Nanobody design against a cyanobacterial protein-glutamate methylesterase

Target, protein-glutamate methylesterase from Cyanobacteriota: MTDAASSIAPPTLPFDVVTIVTSAGGIKALGELLPQLPADFAAALIVVMHLDPNTASLLPQILNRMTALAVKDAESGEAIKAHTIYTAPPDYHLLVTGDRRLHLTQTKKVNFTRPAADCTLTSVAERFGERAIAVVLTGYGHDGALGVRAIKQHGGRVIVEDPATAIVASMPQAAIDTGAVDWILPIDQIPPTLVKLVQQNGE

Starting nanobody (the binder), numbered sequentially along the chain: QVQLQESGGGLVQPGGSLRLSCAASGSVSDDDLMGWYRQAPGKQREPVAISINEDFPFYAEPVKGRFTISRDNAQNKVYLQMNSLKPEDTAVYYCWLYDEKFGTSSWGQGTQVTVSS

A model of the two together, with the target as the first chain:
């Protein structure tokens, strides 16, 4: 039986999801990054940010003023869509399930925080493999270091904000120390790199 | 640590206006968020208006079109102009600051706003 669908198709874009992780200084860093992403950005975005609950409850409204992309708190069971930025509601872990849907849980804190970058990135790595990009921005601590190793181990790509110019170097440096980083970039170079990777065939 | 001092609360009749002021002292960055929360008796503290930057205010739905937040970065002050006040606006109003660099919140002691005949 011949497969009529085997005709050559145009190249598909190589990435489905960009997961951005940050903490202290992250609102400013996202304010420099998000405006430079086009409205037709061909991937979904997940933002994991360590915030106190009062600020975390405002995060979608804060980010929505920075970008042409849709911004919303994630809901359990929803499918991930391109052109959309998903945030974790206050005090929830945000995971991706086996059918590439979002899932919220209140299992114990990871790295003293909930949401935590490590569990989100690990779940993204397992479900999206080579079609995932992780971005680690300014922040305290080391959350995200295990997660970027998982991203790289599953064939994804890792961008880290340059610690020399980051507001808080600790999270970027911890990610770099894993050896799993593909690019170390100052904040103003991250958006053009993302656009090139996501919109222009991943090179 | 940042210290926040509110002023401008009081008793006002329905339909009236008040202007709240909050001065921040200590090390404050223009990148910090400032704004106002309120807490009515028996209710949880809720956001009212947040100054993200001069062009990007957040307003809670019940106050849109009636309240206006403004920020003076040179003096580290934030203001809340409250017009067309209703009895349901009765609450203690708290000034709030989010320190971007350290990821922490600071609160004022609150100022009472009472809307009653």
């Amino acid at each position: 039986m011949t497969d009529a669908a085997s005709s050559i198709a145009p190249p598909t874009l190589p990435f489905d999801v960009v997961t951005i992780v940050t903490s202290a200084g992250g609102i400013k860093a996202l304010g420099e990054l998000l405006p430079q992403l086009p409205a037709d950005f061909a991937a979904a975005l997940i933002v994991v940010m360590h915030l106190d609950p009062n600020t975390a409850s405002l995060l979608p409204q804060i980010l929505n003023r920075m970008t042409a992309l849709a911004v919303k708190d994630a809901e359990s069971g929803e499918a991930i869509k391109a052109h959309t930025i998903y945030t974790a509601p206050p005090d929830y872990h945000l995971l991706v399930t086996g059918d590439r849907r979002l899932h919220l849980t209140q299992t114990k804190k990871v790295n003293f925080t909930r949401p935590a970058a490590d569990c989100t990135l690990t779940s993204v790595a397992e479900r999206f493999g080579e079609r995932a990009i992780a971005v680690v921005l300014t922040g305290y601590g080391h959350d995200g270091a295990l997660g970027v190793r998982a991203i790289k181990q599953h064939g994804g790509r890792v961008i880290v904000e340059d610690p020399a110019t980051a507001i808080v170097a600790s999270m970027p440096q911890a990610a770099i120390d894993t050896g799993a980083v593909d690019w170390i970039l100052p904040i103003d170079q991250i958006p053009p790199t993302l656009v090139k990777l996501v919109q222009q065939n991943g090179e | 640590q940042v210290q926040l001092q509110e002023s401008g609360g009081g008793l006002v009749q329905p339909g009236g206006s008040l202007r709240l002021s909050c001065a921040a002292s200590g090390s404050v960055s223009d990148d910090d968020l400032m704004g106002w929360y309120r807490q009515a008796p028996g209710k949880q503290r809720e956001p009212v208006a947040i100054s993200i930057n001069e062009d990007f205010p957040f307003y809670a739905e019940p106050v849109k079109g009636r309240f206006t937040i403004s920020r003076d970065n040179a003096q580290n002050k934030v203001y809340l102009q409250m017009n067309s006040l209703k009895p349901e606006d009765t609450a203690v109003y708290y000034c709030w600051l989010y320190d971007e660099k350290f990821g922490t919140s600071s609160w004022g002691q609150g100022t009472q706003v009472t809307v009653s005949s």

All structures and binding effects here are computed, and only experiments could confirm them.

1. Is F56L predicted to compromise binding relative to the starting design? No, it is an improvement, and this variant becomes the incumbent. In CDR2, F56 rests against target R65, which the smaller leucine only grazes. Meanwhile, binder E100 in CDR3 gains contact with target K28, so the benefit may be indirect.

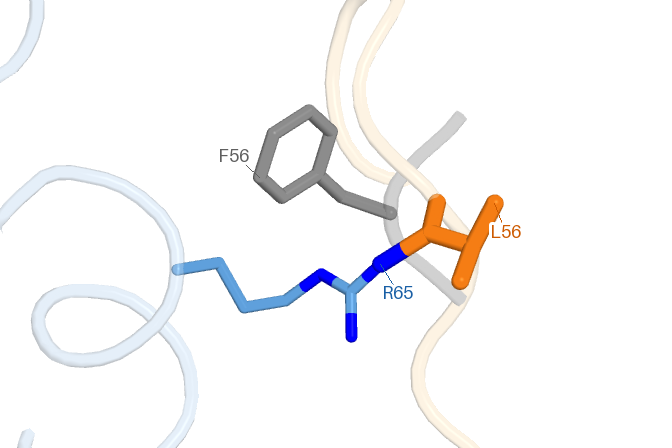
F56L near target R65, with the old side chain gray, the new one orange and target residues blue. Throughout, dashed lines are the polar contacts of just the one model drawn; a bond that most other predictions lack is treated as absent in the text.

2. Does L56I+K101M+F102V weaken or strengthen the predicted association with the target? It weakens it. I56 lies against target R65 and makes a backbone hydrogen bond to it. In CDR3, M101 replaces lysine's faint contacts with a backbone hydrogen bond to target Y140 and packing against I167. However, V102 no longer reaches target A24, and binder E100 loses its packing against target K28. No single change can be blamed.

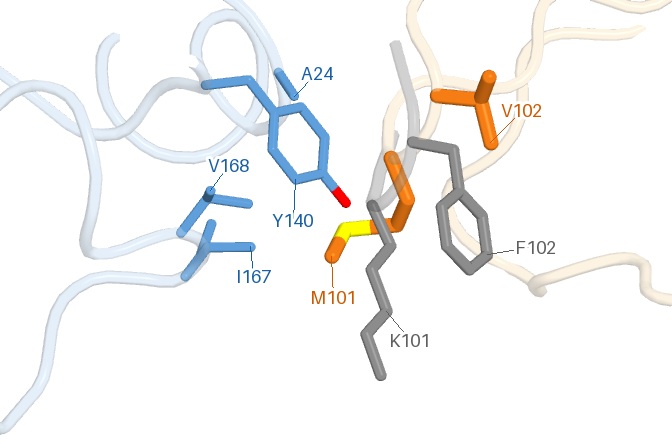
K101M and F102V with target A24, Y140, I167 and V168.

3. Is it true that G103R would leave binding unaffected? No, predicted binding drops sharply. G103 in CDR3 just brushes target A24, and with arginine there the complex cannot be modelled reliably. The loop, as it stands in this incumbent, may struggle to accommodate a long side chain.

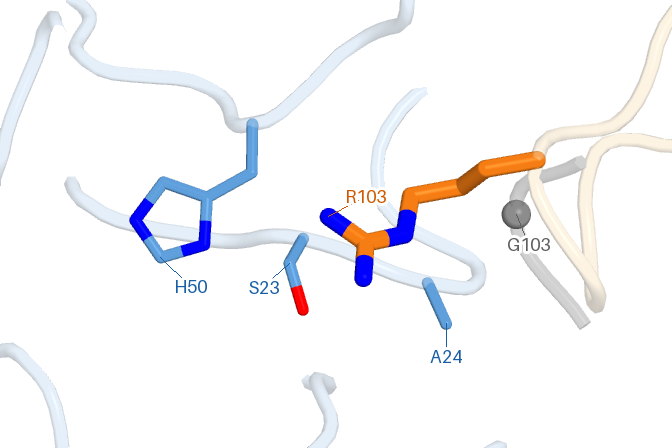
G103R with target S23, A24 and H50.

4. Would the D31F variant be expected to bind more weakly than the incumbent, or more strongly? More weakly. D31 in CDR1 forms a salt bridge with target K28. Phenylalanine keeps the contact but cannot pair with the charge, and binder E100 loses a hydrogen bond to the target's I27 backbone. In this setting, the ring apparently gains too little to cover those losses.

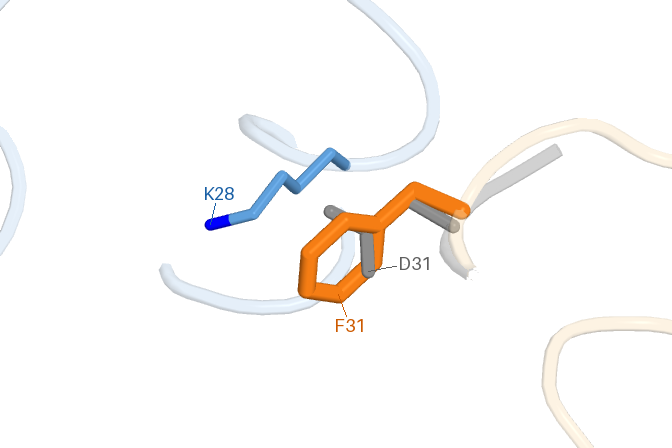
D31F beside target K28.

5. Which better describes the Y98T variant in the predictions: a stronger binder than the incumbent, or a weaker one? A much weaker one. Y98 in CDR3 sits against target I27, L51 and T55, and with threonine no dependable binding position emerges. The short side chain probably cannot span this largely nonpolar patch.

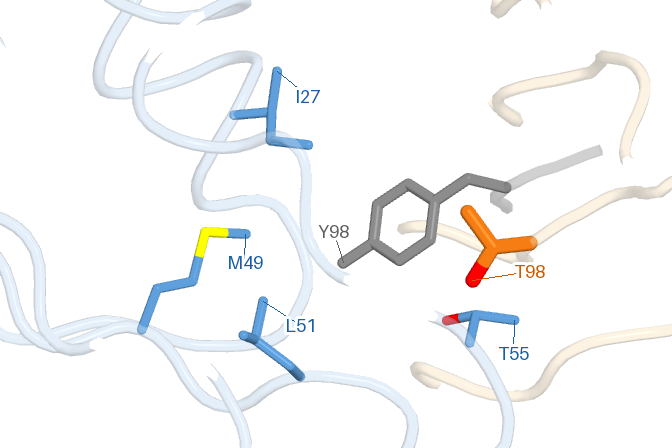
Y98T with target I27, M49, L51 and T55.

6. Does E100H+K101I+G103Y compromise predicted binding relative to the incumbent? Yes, severely, leaving no trustworthy model of the complex. Binder K101 and G103 touch the target only lightly, whereas E100 hydrogen-bonds to the backbone of target G25, I27 and K28. Losing that acidic group is a plausible cause, though all three changes could contribute.

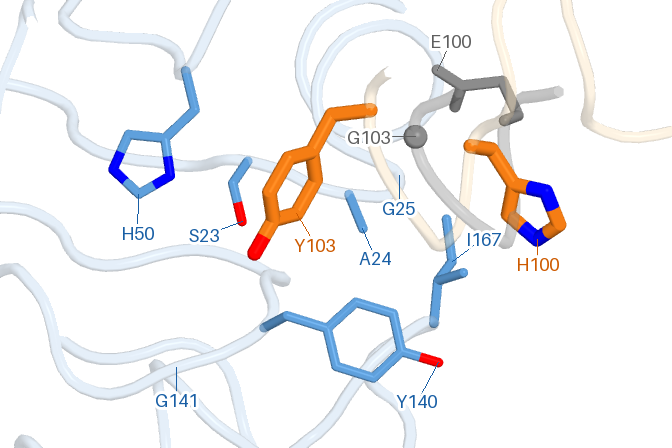
G103Y and E100H with target S23, A24, G25, H50, Y140, G141 and I167.

7. Does I52Y+D55Q+Y98L weaken or strengthen the modelled association? It weakens it greatly, and the binder's placement becomes uncertain. In CDR2, I52 meets target I62, while D55 has no lasting target contact. Removing the Y98 ring again is suspect, but the bulkier tyrosine at 52 could also interfere.

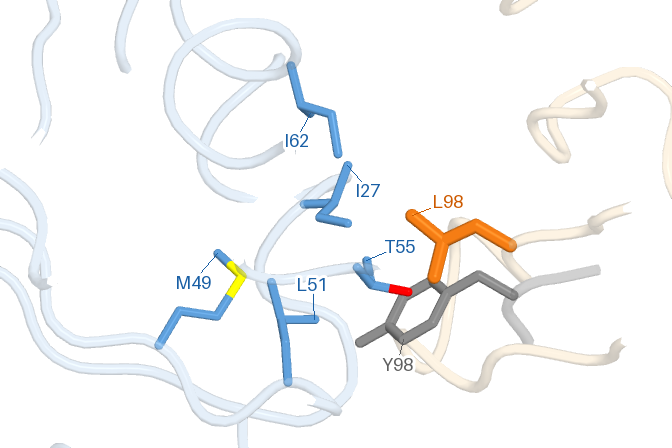
Y98L with target I27, M49, L51, T55 and I62.

8. Is it true that K101R would leave predicted binding unaffected? Yes, essentially, so the incumbent stays. Lysine skims target A24, Y140, I167 and V168. Arginine keeps the positive charge, and its backbone hydrogen-bonds to Y140, but binder E100 loses its bond to the target's I27 backbone. The gain and loss may cancel.

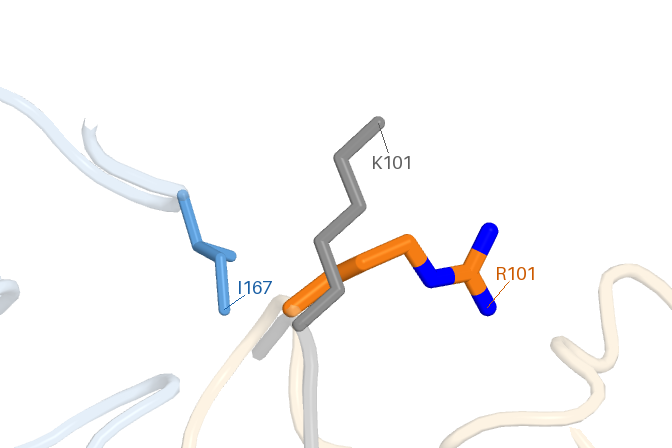
K101R near target I167.

9. Would the Y98S variant bind more weakly than the incumbent, or more strongly? Far more weakly, by prediction. Like threonine, serine gives no reliable complex. Both retain a hydroxyl group, which suggests that tyrosine's ring and reach are what suit target I27, L51 and T55.

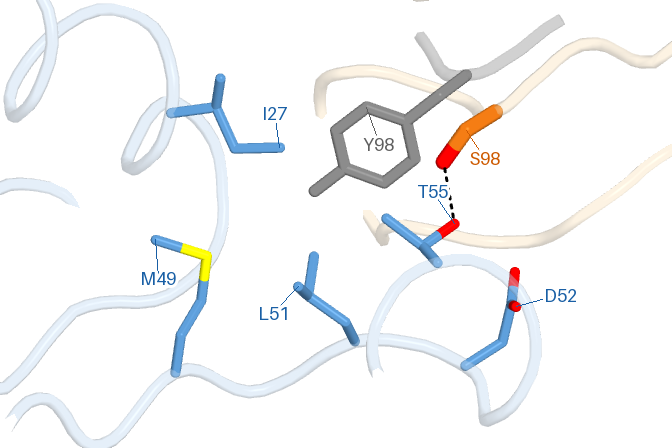
Y98S with target I27, M49, L51, D52 and T55.

10. Is the F102Y variant better described as a stronger binder than the incumbent, or a weaker one? Neither; it is predicted to bind about equally and is not kept. Both rings make only glancing contact with target A24 and Y140, so the added hydroxyl seems to find no useful partner. Binder E100 loses its bond to the target's I27 backbone, at no evident cost.

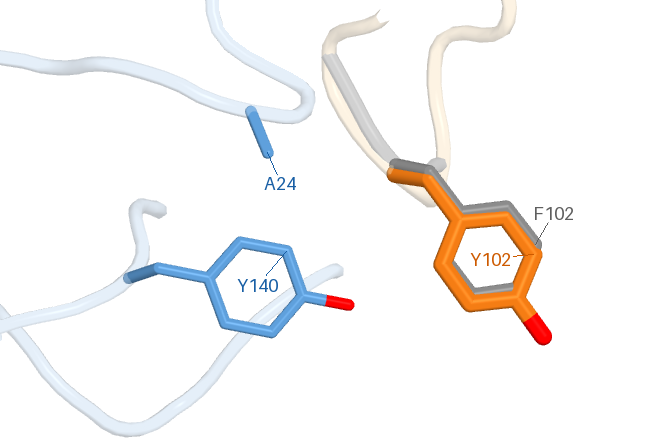
F102Y with target A24 and Y140.

11. Is E100I expected to compromise binding relative to the incumbent? Yes, drastically, and no convincing complex is found. Binder E100 sits where a target helix begins, at G26, I27 and K28. Backbone NH groups are exposed at the start of a helix and welcome a negatively charged hydrogen-bond acceptor. Isoleucine's side chain offers them nothing, which probably explains the result.

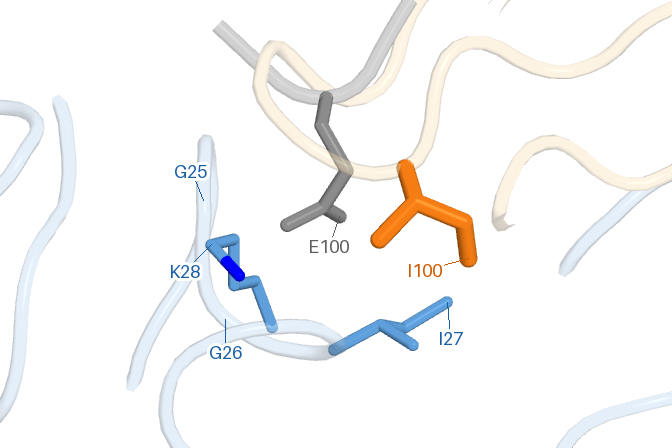
E100I with target G25, G26, I27 and K28.

12. Does V28I+L56F+K101R weaken or strengthen the computed association? It weakens it. Binder position 28 in CDR1 has no persistent target contact with either residue. F56 returns to target R65, with a backbone hydrogen bond, and R101 again bonds to target Y140, while framework Y37 loses contact with target L58. Since K101R alone is neutral, undoing F56L is a likely contributor, although V28I is untested on its own.

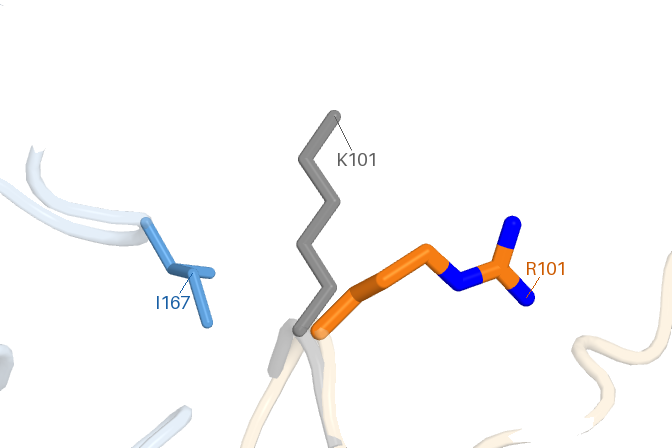
K101R near target I167.

13. Is it true that P57W+F58L+E100P would leave binding unaffected? No, predicted binding drops. In CDR2, W57 turns a faint contact with target R65 into a backbone hydrogen bond, and the leucine at 58 extends contact from target Q61 to I62 and R65. P100 keeps the backbone bond to target G25 but gives up glutamate's bonds to I27 and K28. Elsewhere, binder L33 and Y98 gain contacts, while Y37, W96 and S105 lose some. The missing acid may matter, but its effect is not isolated.

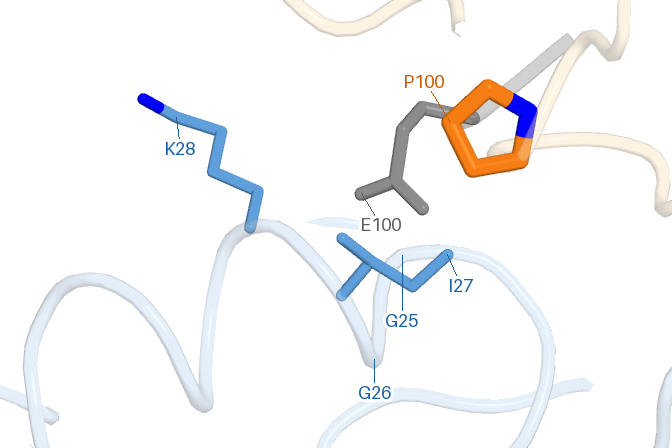
E100P with target G25, G26, I27 and K28.

14. Would the L33I variant be predicted to bind more weakly than the incumbent, or more strongly? More weakly. L33 in CDR1 contacts target I62, whereas isoleucine meets target I27 instead. The two side chains are equally large and nonpolar, so shape may be the issue, but the contacts alone do not explain the drop.

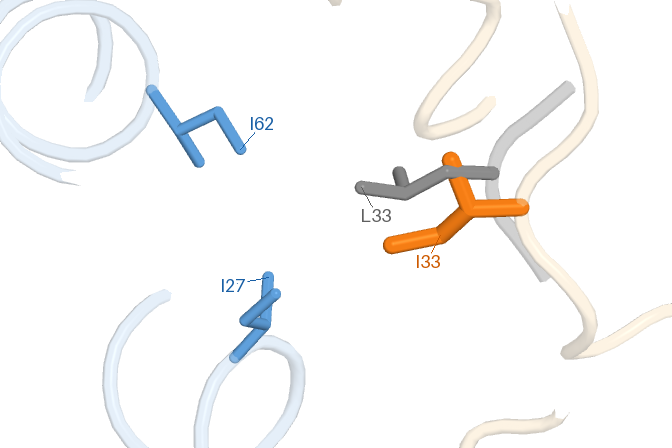
L33I with target I27 and I62.

15. Which better describes the F58Y+E100D+F102W variant: a stronger binder than the incumbent, or a weaker one? A stronger one in the predictions, and it becomes the incumbent. Binder Y58 keeps target Q61 and adds target L58, which binder Y37 loses. D100 hydrogen-bonds to the backbone of every target residue from G25 to K28, now including G26, so the shorter acid may cap the helix more neatly. W102 settles against target Y140, which phenylalanine hardly reached. Any of the three could supply the gain.

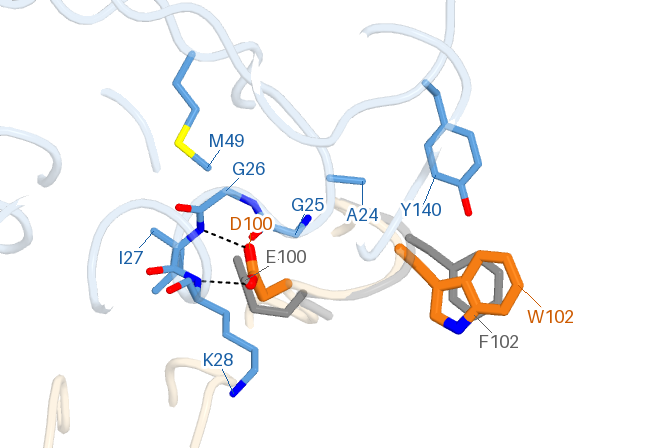
E100D and F102W with target A24, G25, G26, I27, K28, M49 and Y140.

16. Does G103R compromise predicted binding relative to this new incumbent? No, it roughly matches it, and the incumbent stays. Where glycine only brushed target A24, arginine hydrogen-bonds to S23 and lies against A24 and H50. Binder Y98 and K101 gain contacts with target D52 and V168, respectively, but binder L33 loses target I62 and Y37 loses target N54. The contrast with variant 3 suggests that the latest changes let the loop accommodate arginine.

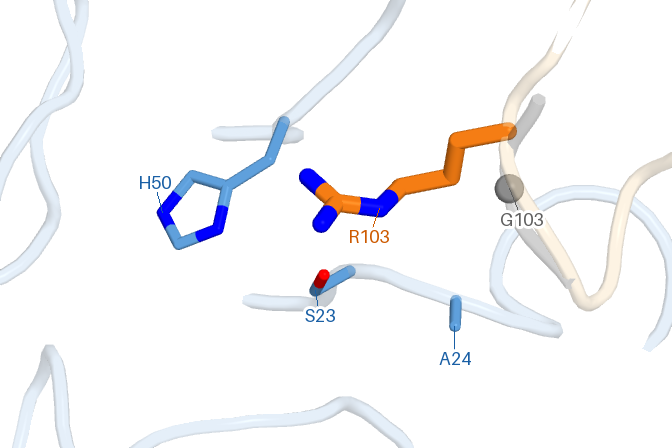
G103R with target S23, A24 and H50.

17. Does D31F+N53S+G103R weaken or strengthen the predicted association? It strengthens it, and all three changes are kept. F31 gives up the salt bridge with target K28 but now nestles against target I27, K28, G31 and M66, a broader surface than in variant 4. In CDR2, S53 drops asparagine's faint contact with target R65. R103 again engages target S23, A24 and H50. Binder Y98 and K101 gain packing, while L33 loses target I62 and L56 loses a backbone bond to target R65. Since G103R alone is neutral here, the gain seems to need D31F, N53S or both, perhaps together with the arginine.

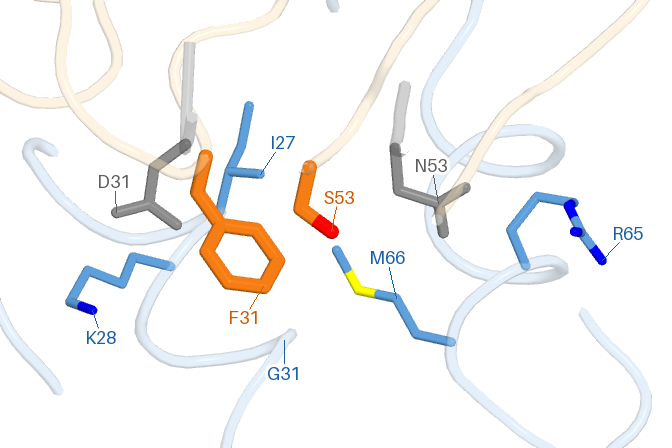
D31F and N53S with target I27, K28, G31, R65 and M66.

The best design overall is variant 17, which carries D31F+N53S+F56L+F58Y+E100D+F102W+G103R. It has a confidently modelled interface and is predicted to bind far better than the starting nanobody.

Final sequence: QVQLQESGGGLVQPGGSLRLSCAASGSVSDFDLMGWYRQAPGKQREPVAISISEDLPYYAEPVKGRFTISRDNAQNKVYLQMNSLKPEDTAVYYCWLYDDKWRTSSWGQGTQVTVSS

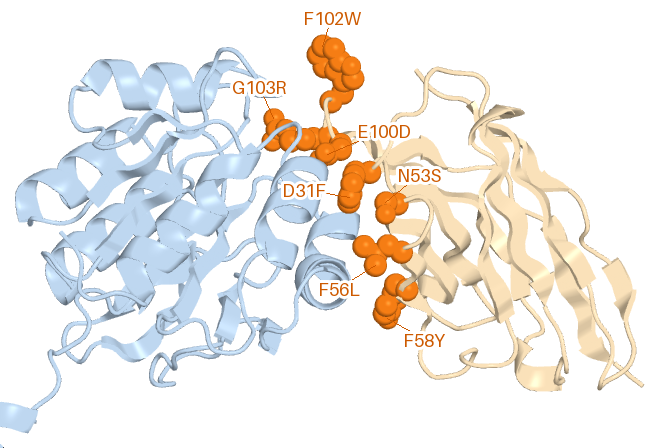
The whole final complex, with the target pale blue, the binder pale orange and side chains that differ from the start as orange spheres.

For this target, the predictions most clearly favor two features in CDR3: an acid at 100, aspartate in the best design, facing the target's G25 to K28 backbone, and tyrosine at 98 covering target I27, L51 and T55. Beside them, the best design places tryptophan at 102 against target Y140, and tolerates lysine at 101 and arginine at 103.

Along the target's L58 to R65 stretch, the favored arrangement is mostly nonpolar, with binder P47, I50, I52 and Y58, and leucine rather than phenylalanine at 56. Framework Y37 and W107 meet target N54, and binder S105 hydrogen-bonds to target D52, though these positions go untested.

The predictions argue against small polar residues at binder position 98, against removing the acid at 100 and against isoleucine at 33. Phenylalanine at 31 and arginine at 103 depend on context: each lowers predicted binding when introduced alone early on, yet both belong to the best design.